Designing a minibinder against FwdD-1

The target is subunit D of tungsten formylmethanofuran dehydrogenase (FwdD-1) from Archaeoglobales.

Target sequence: MMMRFSKFLKVEADIVVARHALVMDETKSKAEPVIFLHPEFAKRSGVKEGDVVEVEANGRTVKLRAKLSENAPENGGIMPNGIFASYLTGFDGFKRFKANIEVAEGEPTSFEEILEKIKG

Starting binder, 79 residues: NNGMTRGEYLRETEEAFEFLDRFFRGIVRDLARDGSVPPAKIRRYQRRLRRIRRRLGDNVSVMRQVNEAELILSIIERQ

Folding the sequences together gives this model.
């Protein structure tokens, strides 16, 4: 039983994988565990800038640090074209995918941790 | 004098980002499929990264990805 009315807000998001041609420097990292959410999506989803969010797609899950960007899809976010996006998309290079997002506790997934997850 | 023109610098920057996109995707694919990356392929990547560092070492955005690429290769080599 959930204690009182604690929220477990899992929200479906449209995620765009940023190519290197996008101008934002923070989307150019390959190893940083970040996701850039549209401010209106974040507000509706109860996500604040700096929160850690659990992002799930295709049966895979990572924890990322949320940042805000007006350039993101209104119903989701942008992820750098790096190792975390590759892991979530099943390594197939999809440029856009759906994911479930939920505020989480703890630290973002480390680069070393994601490499171990990839190897299986 | 072997300095790059502005046009050459911009072209090399674009080529470096294109390579780095292929590198990270390819490394992830190799690890997921095979659990390893062939040593000859690692050496080829290392040569390309050294060349990028020599030519674009003052480019902060490129070098961030080069440093990340070198980190992943060092982790792979430890295994």
């Amino acid at each position: 039983m959930m204690m009182r009315f604690s929220k477990f807000l899992k929200v479906e998001a449209d995620i765009v994988v940023a190519r290197h041609a996008l101008v934002m420097d923070e989307t150019k990292s390959k190893a940083e565990p970040v996701i850039f959410l549209h401010p209106e999506f974040a507000k509706r989803s109860g996500v604040k800038e700096g929160d850690v969010v659990e992002v799930e797609a295709n049966g895979r899950t990572v924890k990322l640090r949320a940042k805000l960007s007006e350039n993101a899809p209104e119903n989701g976010g942008i992820m750098p074209n790096g190792i975390f996006a590759s892991y979530l998309t099943g390594f197939d290079g999809f440029k856009r995918f759906k994911a479930n997002i939920e505020v989480a506790e703890g630290e973002p997934t480390s680069f070393e941790e994601i490499l171990e997850k990839i190897k299986g | 004098n072997n300095g790059m023109t502005r046009g050459e610098y911009l072209r090399e920057t674009e080529e470096a980002f294109e390579f780095l996109d292929r590198f990270f995707r390819g490394i992830v694919r190799d690890l997921a499929r095979d659990g390893s990356v062939p040593p000859a392929k690692i050496r080829r990547y290392q040569r390309r990264l050294r060349r990028i560092r020599r030519r674009l070492g003052d480019n902060v955005s490129v070098m961030r990805q080069v440093n990340e690429a070198e980190l992943i290769l060092s982790i792979i080599e430890r295994q």

All structures and effects described here are predictions from a model, and none has been checked by experiment.

The first step makes R29I and A32P, and predicted binding is sharply reduced. In the binder's first helix, Arg29 has no steady partner, while Ala32 rests against target Phe91. The variant cannot be placed reliably on the target. Proline lacks a backbone NH and may distort the helix, though its effect is not separated from that of R29I. The starting design remains the incumbent, the best so far and the basis for the next step.

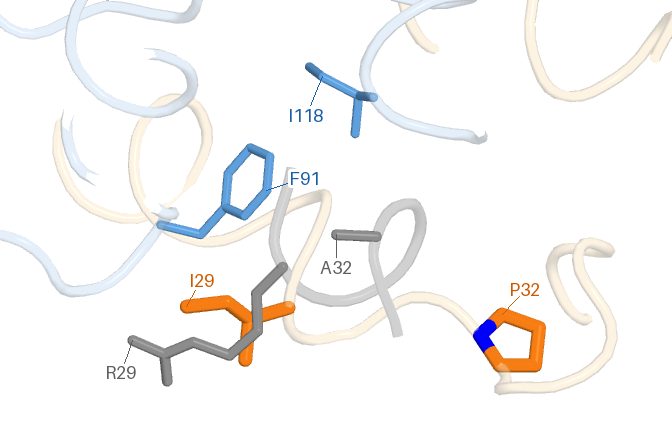
A32P and R29I overlaid on the earlier pose near target Phe91 and Ile118, with old side chains gray, new ones orange and target residues blue. Here and below, any dashes link polar atoms that lie close in one sampled model; the description keeps to bonds found in a majority of the models.

Step 2, R25K with A32S, is predicted to strengthen binding. Binder Arg25 only grazes target Asn81 and Gly93, and Lys25 has no lasting contact; Ser32 keeps the packing against target Phe91. Elsewhere, binder Arg78 gains a salt bridge to target Glu112, and binder Phe17 leaves target His20. The new bridge may help, but the contacts at the changed positions do not explain the gain. Both changes are carried forward.

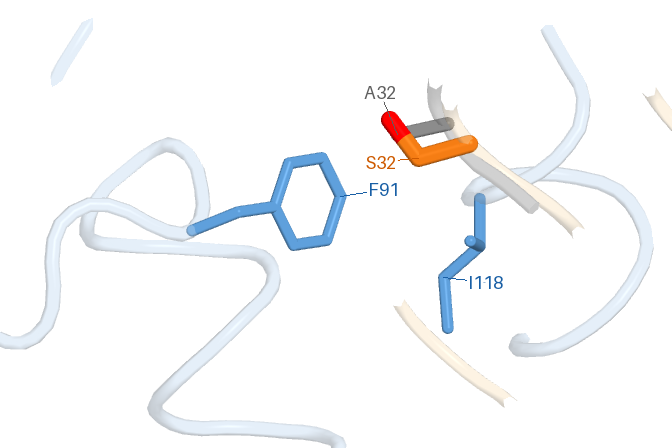
A32S beside target Phe91 and Ile118.

With G35F and I72Y in step 3, the modelled interface deteriorates severely. Binder Gly35 lies in a loop brushing target Lys119, and Ile72, in the third helix, sits against target Leu115. No dependable pose remains, so the pair is dropped. The loop may need glycine's flexibility, or tyrosine may be too bulky for the space that isoleucine fills.

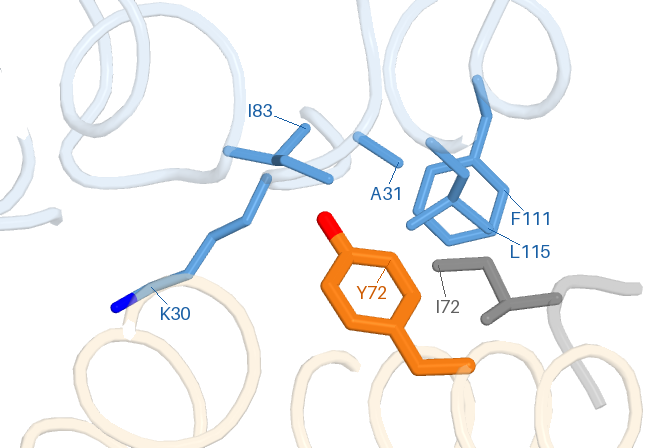
I72Y among target Lys30, Ala31, Ile83, Phe111 and Leu115.

Step 4 combines D21L and R78A, which are predicted to weaken binding greatly. In the incumbent, Asp21 on the first helix forms a salt bridge with target Lys30, and Arg78 on the third forms one with target Glu112. Neither replacement carries a charge. Losing an electrostatic anchor on each helix plausibly explains why the variant finds no clear position.

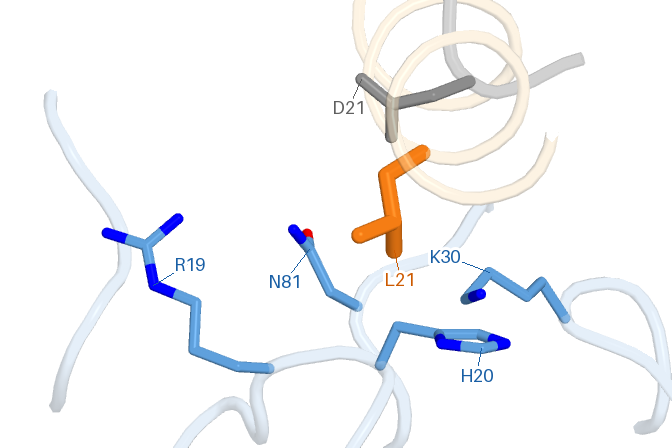
D21L near target Arg19, His20, Lys30 and Asn81.

F24E and L31Q follow in step 5, and predicted binding is much reduced. These first-helix residues lie against target lysines, Phe24 against Lys30 and Leu31 against Lys119. Polar replacements might seem suited to such partners, yet the variant's placement is uncertain. Lysine also has a long hydrocarbon stem, and nonpolar packing against it may be what matters here.

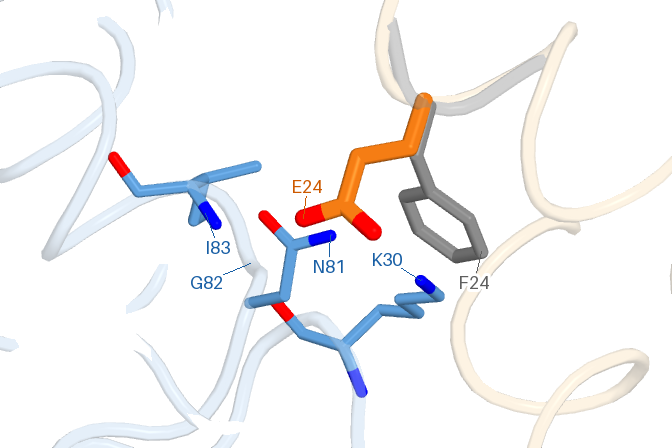
F24E overlaid on the earlier pose, with target Lys30, Asn81, Gly82 and Ile83.

Step 6 introduces F24I, E68K and Q79K, and the modelled interface deteriorates badly. Binder Glu68 hydrogen-bonds to target Ser29 and the backbone of Lys30, the residue that binder Phe24 leans on. At the binder's C-terminus, Gln79 hydrogen-bonds to target Glu116 and Lys119. The variant has no trustworthy pose. Placing new lysines near the target's own could cause repulsion, although the lost aromatic ring may also contribute.

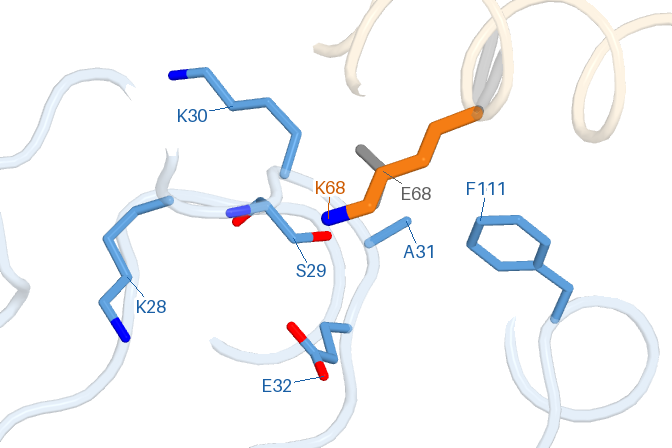
E68K overlaid on the earlier pose, with target Lys28 through Glu32 and Phe111.

The changes in step 7, V28I, R64K and R78T, are predicted to weaken binding substantially. Binder Val28 nestles among target Ile83, Phe91 and Ile118; binder Arg64 only skims target Ser29, and Arg78 pairs with target Glu112. With the new arrangement unresolved, crowding by isoleucine's extra carbon and loss of the salt bridge are both reasonable explanations.

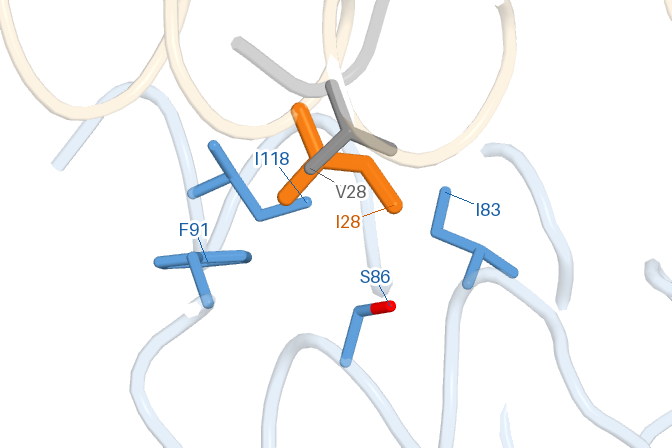
V28I amid target Ile83, Ser86, Phe91 and Ile118.

After D21T, K25H and E68T in step 8, predicted binding is far lower. Binder Lys25 has no steady contact to lose, but Asp21 and Glu68 both hold the target loop around Lys30. Threonine is neutral and less favorable in a helix than glutamate, so the missing carboxylates are a likely reason that no convincing complex emerges.

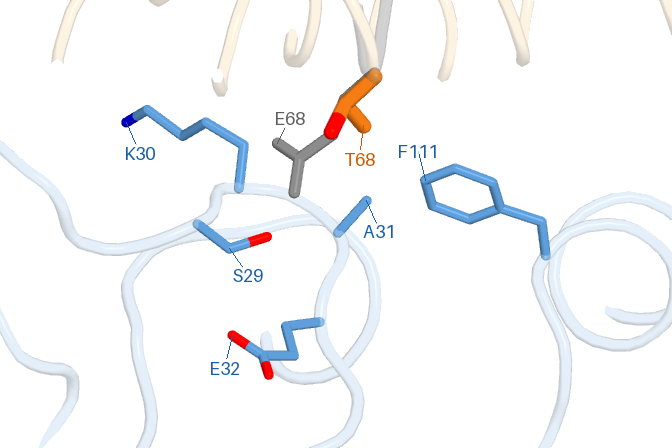
E68T overlaid on the earlier pose, with target Ser29 through Glu32 and Phe111.

Step 9 pairs L31M with G35Y, and the modelled interface deteriorates markedly. Both binder positions meet target Lys119, Leu31 closely and Gly35 only faintly. The variant's contacts cannot be read with confidence. As in step 3, an aromatic residue replaces the loop glycine, which suggests that bulk is unwelcome there, but each time another change comes with it.

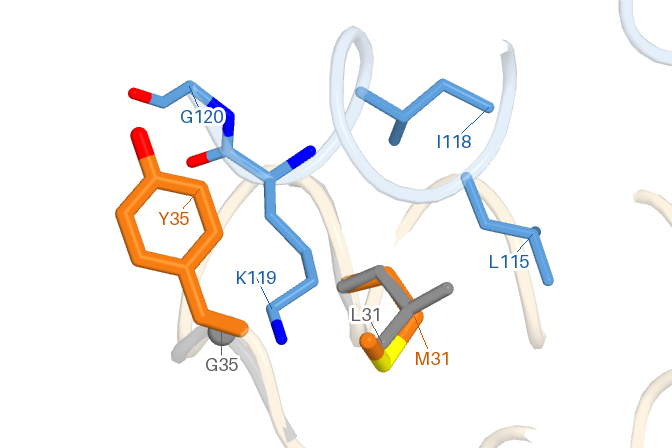
G35Y and L31M overlaid on the earlier pose, with target Leu115, Ile118, Lys119 and Gly120.

In step 10, D21S and E68D are predicted to weaken binding by a wide margin. Serine cannot reproduce the salt bridge from binder Asp21 to target Lys30. Aspartate retains the charge of binder Glu68 but is shorter, and may not reach target Ser29 or the Lys30 backbone. No reliable pose is available to distinguish these effects.

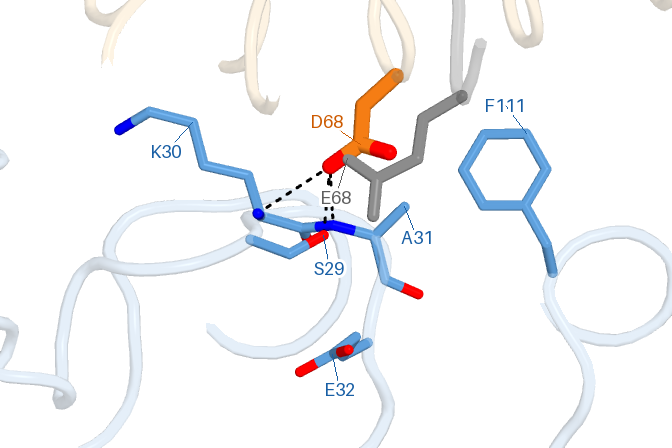
E68D beside target Ser29 through Glu32 and Phe111.

Step 11 makes D21L and L31H, and predicted binding is heavily reduced. The binder gives up the acid that pairs with target Lys30 and the leucine that lies along target Lys119, and its placement becomes indefinite. Every variant lacking Asp21 has fared poorly, which points to a need for that acid, although it is never changed alone. The step 2 design is still the incumbent.

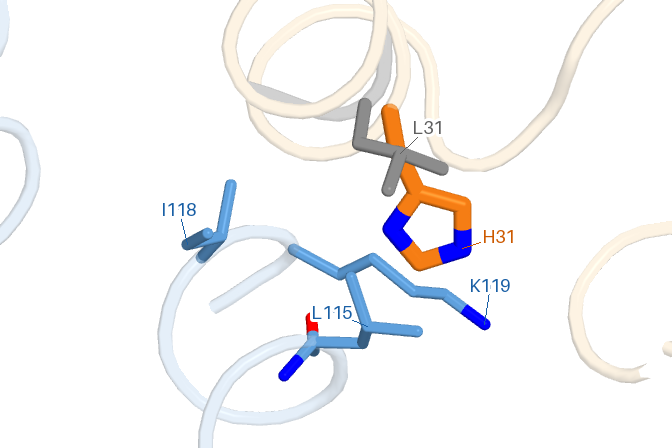
L31H overlaid on the earlier pose, with target Leu115, Ile118 and Lys119.

Step 12 brings E18D, R29Y and S74D, and the modelled interface improves greatly. None of the three original residues has a steady target contact. On the binder's first helix, Asp18 now forms a salt bridge with target Arg19 and Tyr29 lies against target Phe91, while Asp74 on the third helix remains unengaged.

The binder also shifts on the target. Its Asp21 trades target Lys30 for a salt bridge to Arg19 and a hydrogen bond to Asn81, and its Phe17 settles against the same arginine. Binder Phe24 leaves target Lys30, and binder Val28 leaves target Ile83. Arginine's guanidinium group can engage several carboxylates, so an acidic cluster, together with the new aromatic contact, may stabilize this pose. No single change can be credited, and all three pass into the new incumbent.

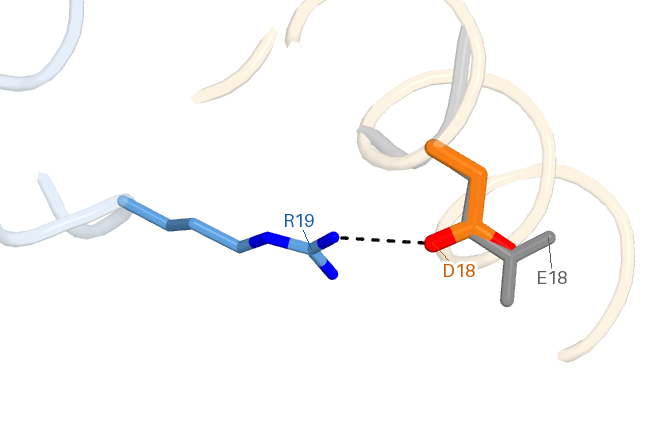
E18D with target Arg19, the old binder overlaid on the new pose.

K25N and N67W in step 13 leave predicted binding essentially unchanged. Binder Lys25 only brushes target Ser86, Phe91 and Gly93, whereas Asn25 hydrogen-bonds to Ser86. Binder Asn67 grazes target Lys28, whereas Trp67 rests on target Lys30. Binder Val28 and Glu68 also pick up target Phe91 and Gly82, respectively. The added contacts bring no clear benefit, perhaps because displacing water offsets them, and the changes are not kept.

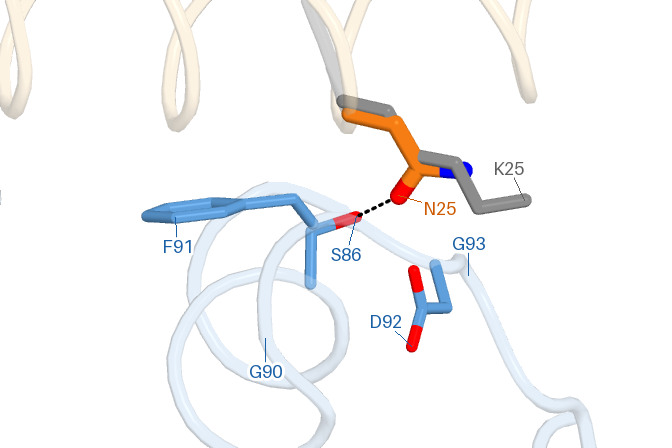
K25N near target Ser86 and Gly90 through Gly93.

Step 14 tries F24R, V28E and E68Q, which are predicted to weaken binding drastically. In the incumbent's shifted pose, Phe24 covers target Gly82 and Ile83, and Val28 meets target Ser86 and Ile118. Binder Glu68 hydrogen-bonds to the backbone of target Ile83 and touches Phe111. The variant has no well-defined pose. Burying charges on this largely nonpolar patch is probably costly, and neutralizing Glu68 may add to the damage.

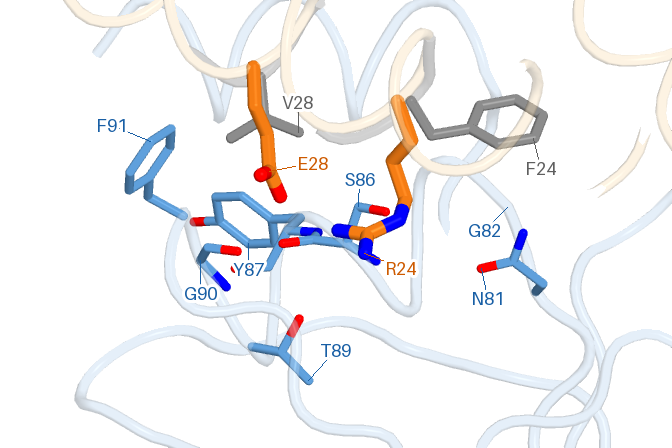
V28E and F24R overlaid on the earlier pose, with target residues including Asn81, Gly82, Ser86, Tyr87 and Phe91.

With N59D, R64A and I72V in step 15, the modelled interface holds about level. Binder loop position 59 has no steady contact as either residue. Ala64 loses the hydrogen bond that Arg64 makes to the backbone of target Asn81, suggesting that this bond is dispensable. Val72, smaller but still branched and nonpolar, keeps isoleucine's contacts with target Ile83 and Leu115. The incumbent stays.

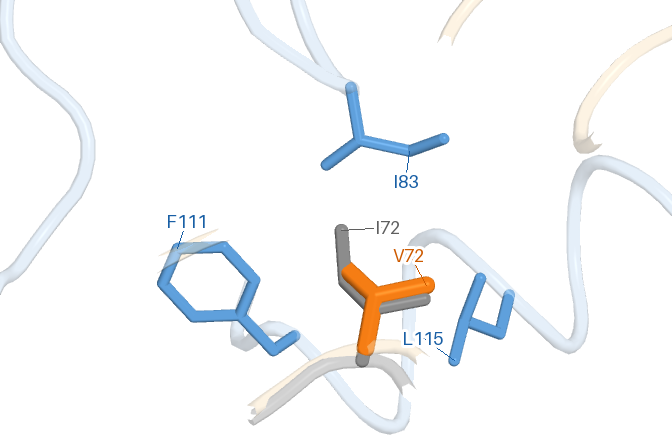
I72V beside target Ile83, Phe111 and Leu115.

Step 16 combines E14Q with I72V, and predicted binding is greatly reduced. Binder Glu14 forms a salt bridge with target Arg19, whereas Gln14 has no stable partner. The pose shifts, and binder Phe17, Asp18 and Asp21 all lose Arg19 too. Binder Asp21 and Phe24 return to target Lys30, Val28 gains target Phe91, and Val72 meets target Phe111 instead of Ile83 and Leu115. Since I72V is tolerated in step 15, the lost charge at position 14 is the likelier cause. Neither change is kept.

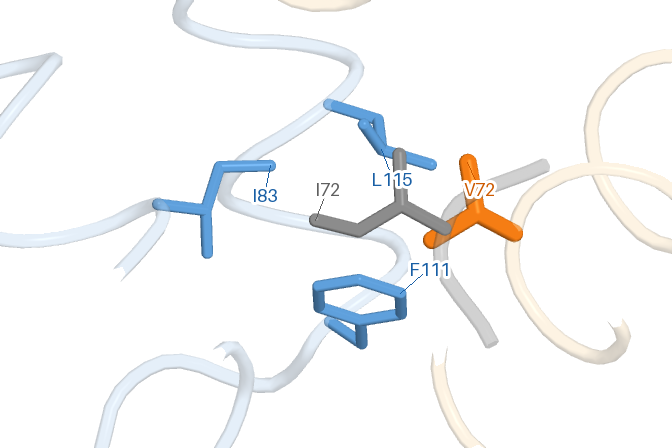
I72V with target Ile83, Phe111 and Leu115.

The best design overall is the step 12 incumbent, which carries E18D, R25K, R29Y, A32S and S74D. Its interface is modelled with confidence, and predicted binding is much improved over the start.

Final sequence: NNGMTRGEYLRETEEAFDFLDRFFKGIVYDLSRDGSVPPAKIRRYQRRLRRIRRRLGDNVSVMRQVNEAELILDIIERQ

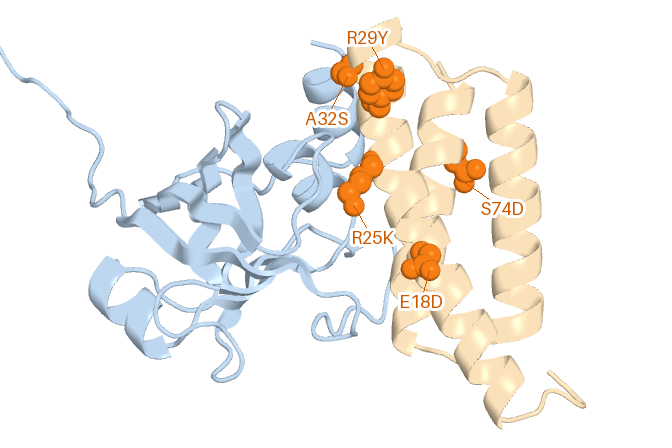
The whole final complex, with the target pale blue, the binder pale orange and side chains that differ from the start as orange spheres.

The predictions favor a binder that surrounds target Arg19 with acids on successive turns of the first helix, here Glu14, Asp18 and Asp21, with Phe17 alongside. Further along, they favor nonpolar side chains: Phe24 and Ile27 against target Ile83, Val28 against target Ser86 and Ile118, and Leu31 against target Leu115, Ile118 and Lys119. An aromatic residue at binder position 29 appears to suit target Phe91.

On the third helix, the favored design spreads hydrophobic Leu71, Ile72 and Ile75 over the patch formed by target Ile83, Phe111 and Leu115. Polar binder residues flank them: Ser61, Gln65 and Glu68 hydrogen-bond to the target backbone, Arg78 pairs with target Glu112, and Gln79 reaches target Lys119. Binder positions 25, 59, 64 and 67 show some latitude, and valine can serve at 72 in at least one combination.

The predictions argue against neutralizing the acidic cluster, putting charged or polar residues at binder positions 24, 28 and 31, replacing Glu68 or Arg78, and introducing proline at 32 or aromatic bulk at 35 or 72. Each of these cautions is inferred from changes made in combination.